Biochemist: The target is the addiction module toxin RelE from candidate phyla bacteria, possibly just one domain of it: MEFRQLQKFSKELKRFSKKYRSLQADVAKLQDVLKMLPLGTGSKHWNKLHISDDGNIVIFKVRLSCASLKGQSLFRIIYAHNAKNKEVVLIDFIELYYKGEKANEDRDLIKEYLNSFI

The starting binder is a 79-residue minibinder: QFESMIRFMRRVLEKFAKKFNLSPEFVRQAEEEVREAEEEMRRALEENGDDSEERDDMFEFIFLNALAKLARIFMAAQQ

The predicted pose of the binder on its target:
Amino acid sequence: MEFRQLQKFSKELKRFSKKYRSLQADVAKLQDVLKMLPLGTGSKHWNKLHISDDGNIVIFKVRLSCASLKGQSLFRIIYAHNAKNKEVVLIDFIELYYKGEKANEDRDLIKEYLNSFI
Amino acid sequence: QFESMIRFMRRVLEKFAKKFNLSPEFVRQAEEEVREAEEEMRRALEENGDDSEERDDMFEFIFLNALAKLARIFMAAQQ
């Protein structure tokens, strides 16, 4: 299993970390959980947004708890569980956003991601 | 509520203890983390009152912290 931060996610994490100093650690905790439970916990805080036609790529939206906000889950992470390569599962972080800036994910980023594996 | 989260963590512990044939010491460490998480959730309920959104956020925060600790114990046991 390999974790990757795509360009948009990495830029937003850097930008938000200036104000929300815990955020890098909050993401690291999520990564540790994903090593154990790559398809999530099944809670209402984990949502499947899309399953690719061959079933090998699943897009998730997860609520990220933020220690700098006293544990409030005001961030969203869009990640892919990508089993397209049978030898290694990829966990690709596509987008990080703050509910105070926008309500929903960038669907064009998800579309671009999926199309790059056709 | 948080009781289902605690049950979920215990199911995860049981599954991984069998899968990796964890020693009693690693099982005991993981059980301690689950017990501590339950105590934290109970304390958070008392301190945050009945605000369901704030309460649910605090439970999720404690839950993910505890799951991350379990993951670290399981990774350490495999070395």

Where do they meet?

Structural biologist: The binder's third helix, helped by its first, lies against the target's helical stretch from K29 to M36 and loops including L37, T41, K44, H45, G71 and S73. The structures and every effect on binding come from computation, not experiment.

Biochemist: In the first trial, does L67I give stronger binding than the start?

Structural biologist: No, predicted binding weakens sharply. Both side chains, in helix 3, touch target V33, M36 and L37, but binder F8, V12 and D57 lose contacts. Isoleucine's branch near the backbone may disturb how the helix sits.

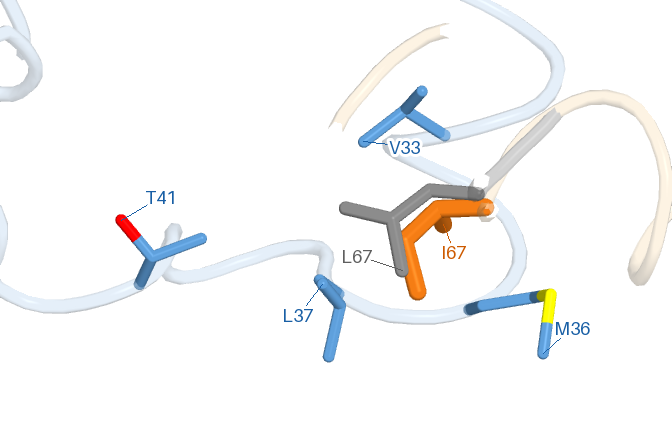
L67I beside target V33, M36, L37 and T41, with the old side chain gray, the new one orange and target residues blue. Only one of the repeated predictions is pictured each time, with dashes for its possible hydrogen bonds; the text follows the consensus of the predictions, so the two can differ.

Biochemist: Evaluate F8Y+F74Y: better, worse or equivalent?

Structural biologist: Worse, as modelled. Position 8 in helix 1 still meets target L37 and T41, and position 74 in helix 3 still meets M36. The added hydroxyls may suit these largely nonpolar surroundings poorly, though neither can be blamed alone.

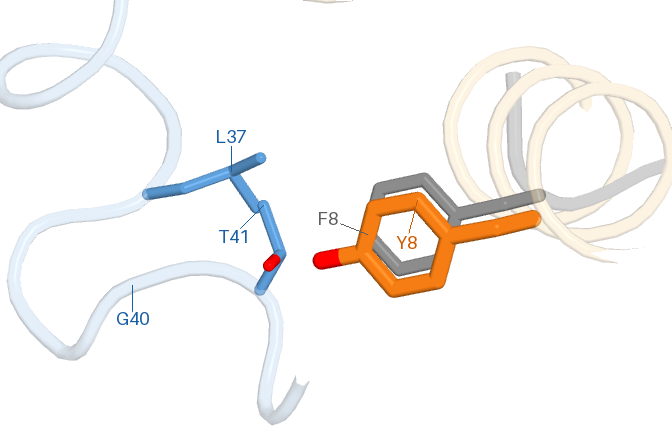
F8Y with target L37, G40 and T41.

Biochemist: After A68T, how well does it bind?

Structural biologist: Probably less well, by the prediction. Threonine, in helix 3, rests against target K29 as alanine does and adds no hydrogen bond, while binder M75 loses target K35.

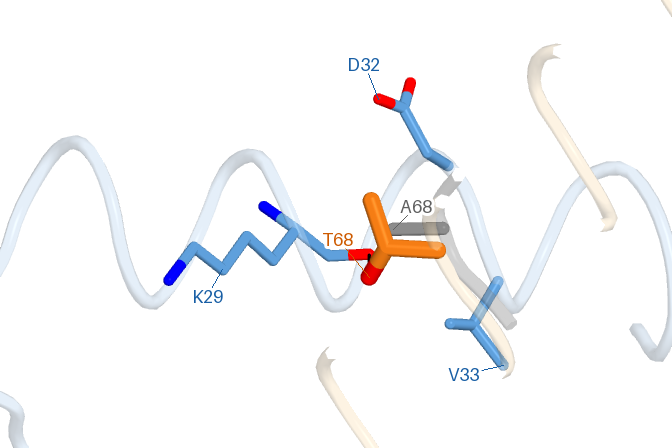
A68T with target K29, D32 and V33.

Biochemist: Does A68S strengthen binding?

Structural biologist: Yes, stronger binding is predicted, making this the running best. Serine keeps target K29 and adds packing and a hydrogen bond with D32. Binder E60 also gains a hydrogen bond to target S43. Without threonine's methyl, the hydroxyl may reach the carboxylate more easily.

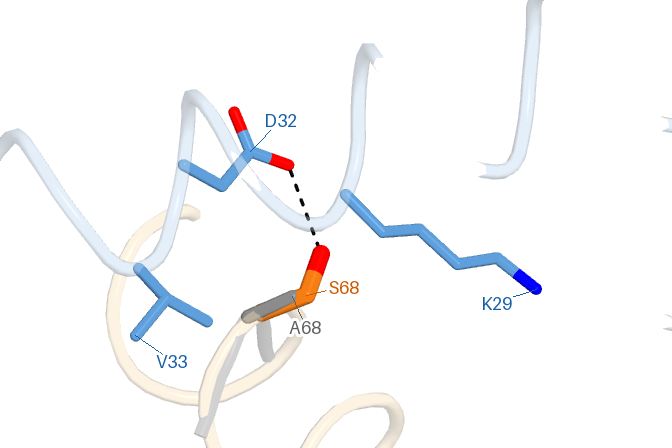
A68S with target K29, D32 and V33.

Biochemist: How does S68Q compare with that?

Structural biologist: It is a worse binder in the model, so serine stays. Glutamine keeps the same partners, including the hydrogen bond to target D32. Binder L67 picks up target L37, but E60 loses its bond to S43. I infer that this position needs smallness as well as polarity.

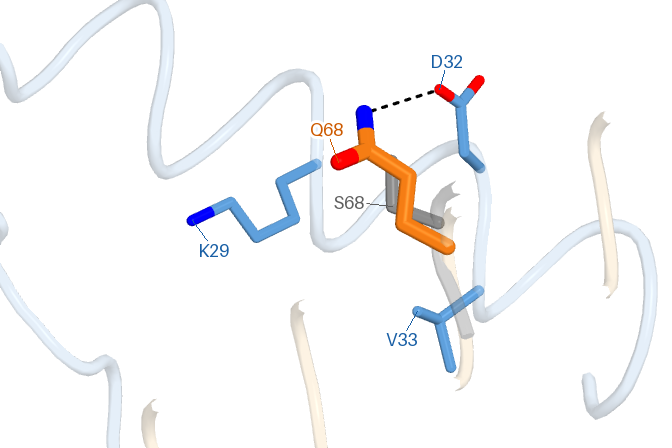
S68Q with target K29, D32 and V33.

Biochemist: How well does it bind after D57G+R72M?

Structural biologist: Far less well, according to the prediction. In helix 3, D57 lies against target Q72 and S73, hydrogen bonding to the S73 backbone, and R72 forms a salt bridge with target D32. Glycine only grazes target G71, and methionine hardly reaches D32. Binder D56 also loses its salt bridge to target K44, and E60 trades S43 for H45. Several polar anchors go together, so the cost cannot be apportioned.

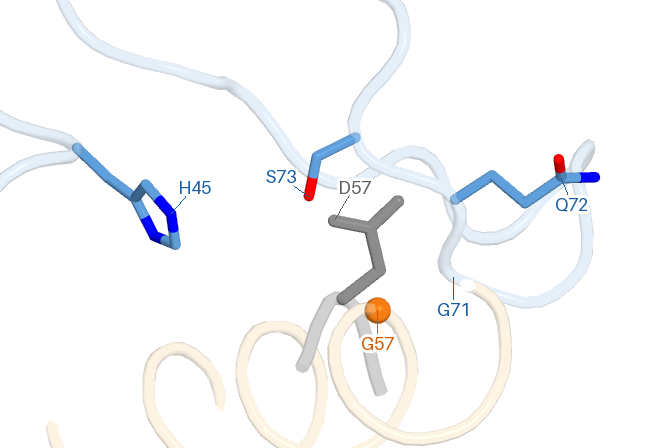
D57G with target H45, G71, Q72 and S73.

Biochemist: Does F8H+F63H beat the running best?

Structural biologist: No, predicted binding roughly matches it, and the pair is dropped. H8 only brushes target L37 and T41, which phenylalanine packs against, while binder V12 gains L37. In helix 3, H63 keeps the contact with target T41. Neither position seems to demand phenylalanine.

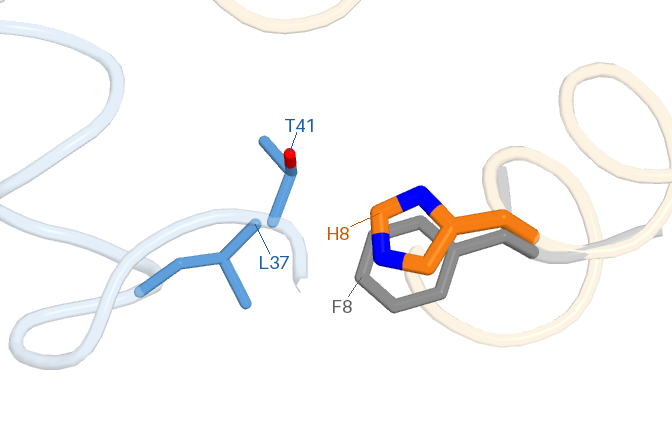
F8H with target L37 and T41.

Biochemist: What about D57Q: better, worse or equivalent?

Structural biologist: Worse, as computed. Glutamine keeps target Q72 but loses S73 and its backbone hydrogen bond, and binder E60 lets go of target S43. The shorter, charged aspartate seems to fit this loop better.

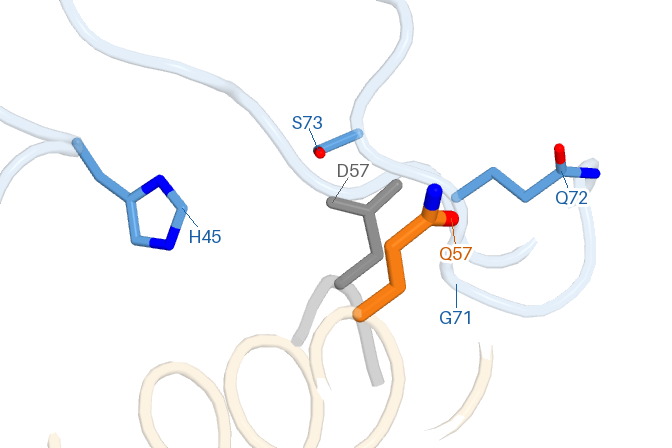
D57Q with target H45, G71, Q72 and S73.

Biochemist: How does the binder fare after F16W+D56S?

Structural biologist: It is predicted to bind less well. Tryptophan, in helix 1, meets target M36 as phenylalanine does. In helix 3, serine exchanges aspartate's packing and salt bridge with target K44 for a hydrogen bond to H45. The lost charge pair is a plausible cause, but the larger ring could contribute.

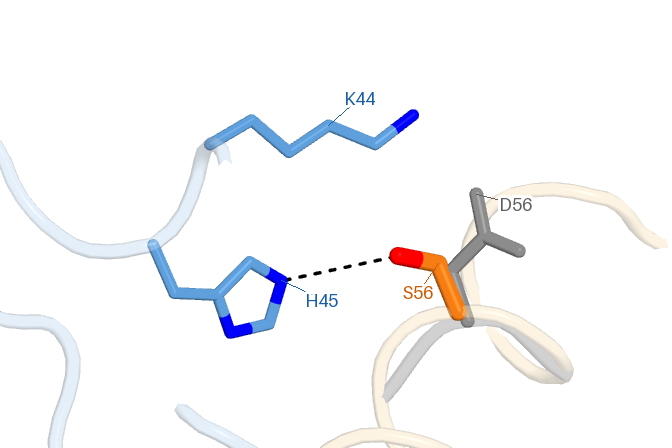
D56S with target K44 and H45.

Biochemist: Does L64I bring stronger binding?

Structural biologist: Yes, the model favors it, and it joins A68S in the running best. Either side chain packs from helix 3 against target V33, and binder V12 gains target L37. The contacts explain little, though isoleucine may fit this surface more snugly.

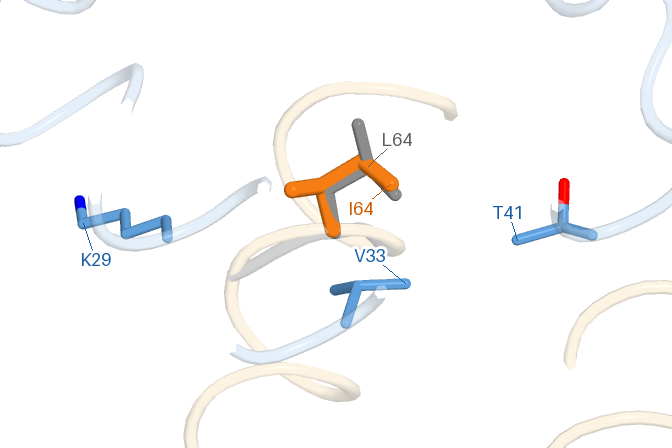
L64I with target K29, V33 and T41.

Biochemist: Evaluate E54R+A71Y.

Structural biologist: A better binder by prediction, so both substitutions carry forward. In helix 3, E54 has no lasting target contact, whereas arginine lies along target K70 and Q72 and hydrogen bonds to the K70 backbone. Tyrosine keeps alanine's contacts with target D32 and M36 and extends to K35. Binder I64 gains target K29, while V12 loses M36. Both longer side chains broaden the interface, and either could be responsible.

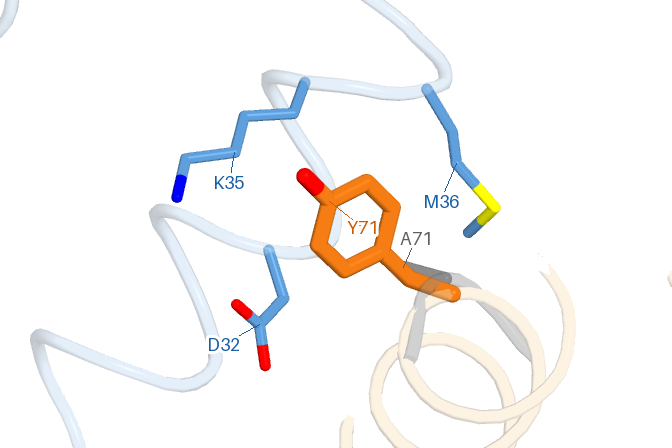
A71Y with target D32, K35 and M36.

Biochemist: How well does it bind after F63L?

Structural biologist: About as well as before, the model suggests, and F63 stays. Leucine also rests on target T41, so a ring seems unnecessary. Binder D56, M58 and E60 gain contacts, while D57 loses a hydrogen bond to target S73.

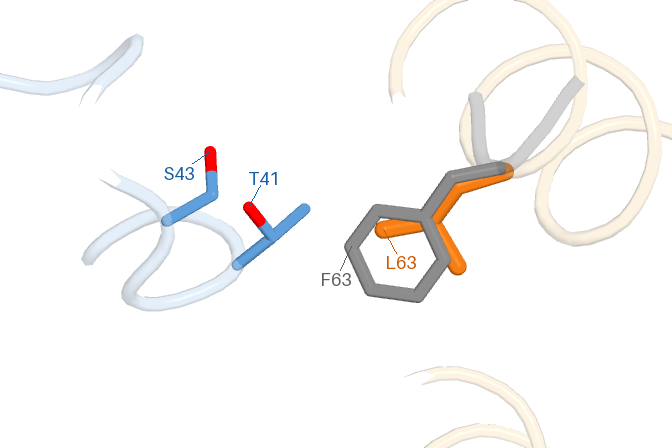
F63L with target T41 and S43.

Biochemist: Does V12A+L67E improve on the running best?

Structural biologist: No, computed binding is far weaker. Alanine, in helix 1, gives up valine's contact with target L37, and glutamate scarcely meets target V33 and M36, where leucine packs. Binder D57 loses a hydrogen bond to target S73 too. A charge facing that hydrophobic patch is probably costly, although the smaller residue at 12 may share the blame.

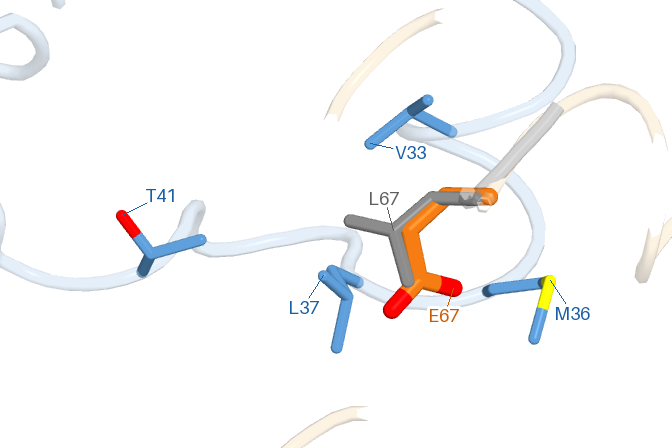
L67E with target V33, M36, L37 and T41.

Biochemist: Is R72H better, worse or equivalent?

Structural biologist: About equivalent in the prediction, so arginine remains. Histidine replaces the salt bridge to target D32 with a hydrogen bond and packing, and binder E53 gains a salt bridge to target K99. A polar partner for D32 may be enough.

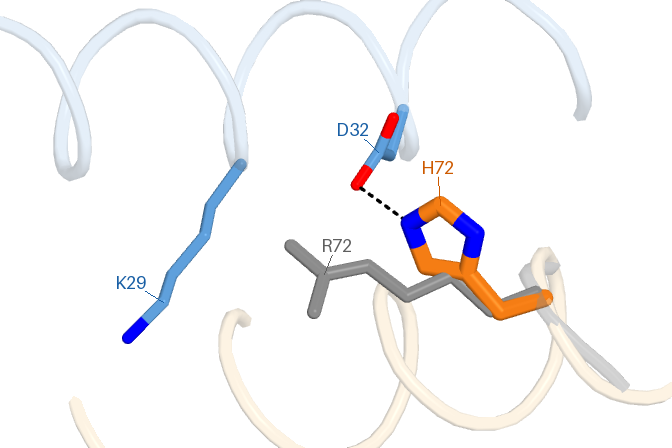
R72H with target K29 and D32.

Biochemist: And how does it bind after L67Y?

Structural biologist: Less well, as modelled. Tyrosine keeps target M36 but trades V33 for L37. Binder D56, E60 and L70 gain contacts, while D57 loses a hydrogen bond to target S73. The ring probably fits this patch less neatly than leucine.

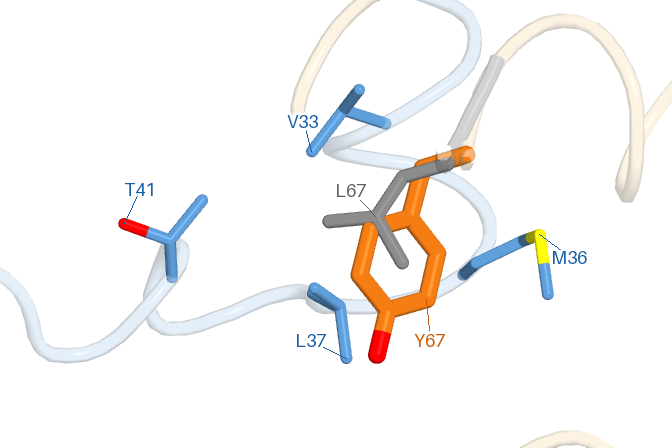
L67Y with target V33, M36, L37 and T41.

Biochemist: Does I64W make binding stronger?

Structural biologist: No, it is predicted to be much weaker. Tryptophan leaves target K29 and V33 for the target's L30, W46, V62 and L64. Binder D56 gains packing on target K44, but D57 loses a hydrogen bond to H45. Despite its new hydrophobic partners, the ring may be too bulky to let the helix settle.

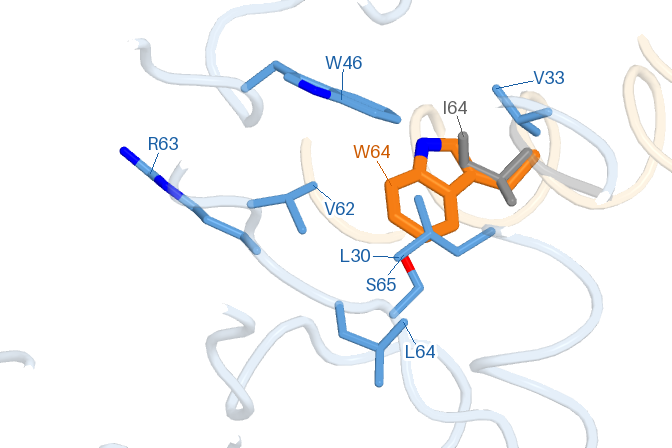
I64W with target L30, V33, W46, V62, R63, L64 and S65.

Biochemist: How would you rate F61Y+L67Y?

Structural biologist: Worse, by the prediction. In helix 3, Y61 keeps phenylalanine's contacts with target S65, A67 and G71, while Y67 again trades target V33 for L37. L67Y is unfavorable alone, so this says little about F61Y beyond its failing to compensate.

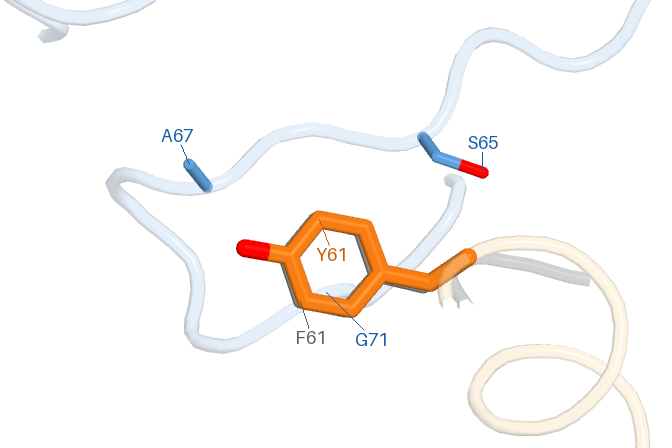
F61Y with target S65, A67 and G71.

Biochemist: Which design is best overall?

Structural biologist: The one with E54R+L64I+A68S+A71Y, predicted to bind far better than the start, with a confidently modelled interface: QFESMIRFMRRVLEKFAKKFNLSPEFVRQAEEEVREAEEEMRRALEENGDDSERRDDMFEFIFINALSKLYRIFMAAQQ

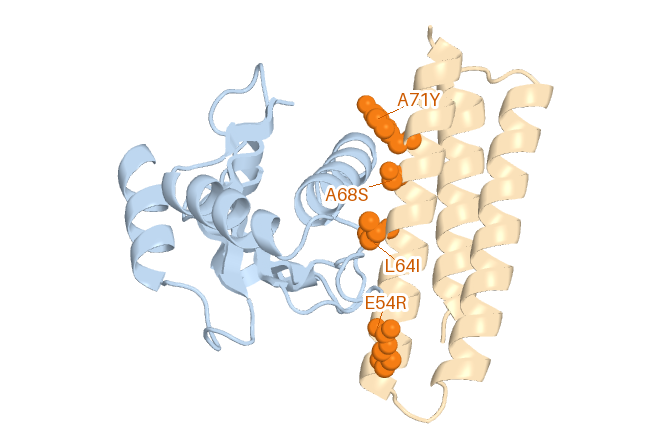
The whole final complex, with the target pale blue, the binder pale orange and side chains that differ from the start as orange spheres.

Biochemist: So what does this target want from a binder?

Structural biologist: The predictions favor a hydrophobic center with polar anchors around it. Against target V33 and M36, they prefer isoleucine at binder position 64 and leucine at 67. Binder F16 and F74 also cover M36, V12 covers L37, and F61 lies on the target's S65, A67 and G71. Target D32 suits a small hydrogen bond donor, serine, at 68, and arginine or histidine at 72. Along the target's loops, the models favor aspartate at 57 for S73, and probably at 56 for K44. R54 and Y71 help as a pair, while positions 8 and 63 tolerate some variation.

They disfavor tryptophan at 64, isoleucine, tyrosine and probably a charge at 67, threonine or glutamine at 68, and stripping away the polar anchors. Around the center, fit appears to matter more than size.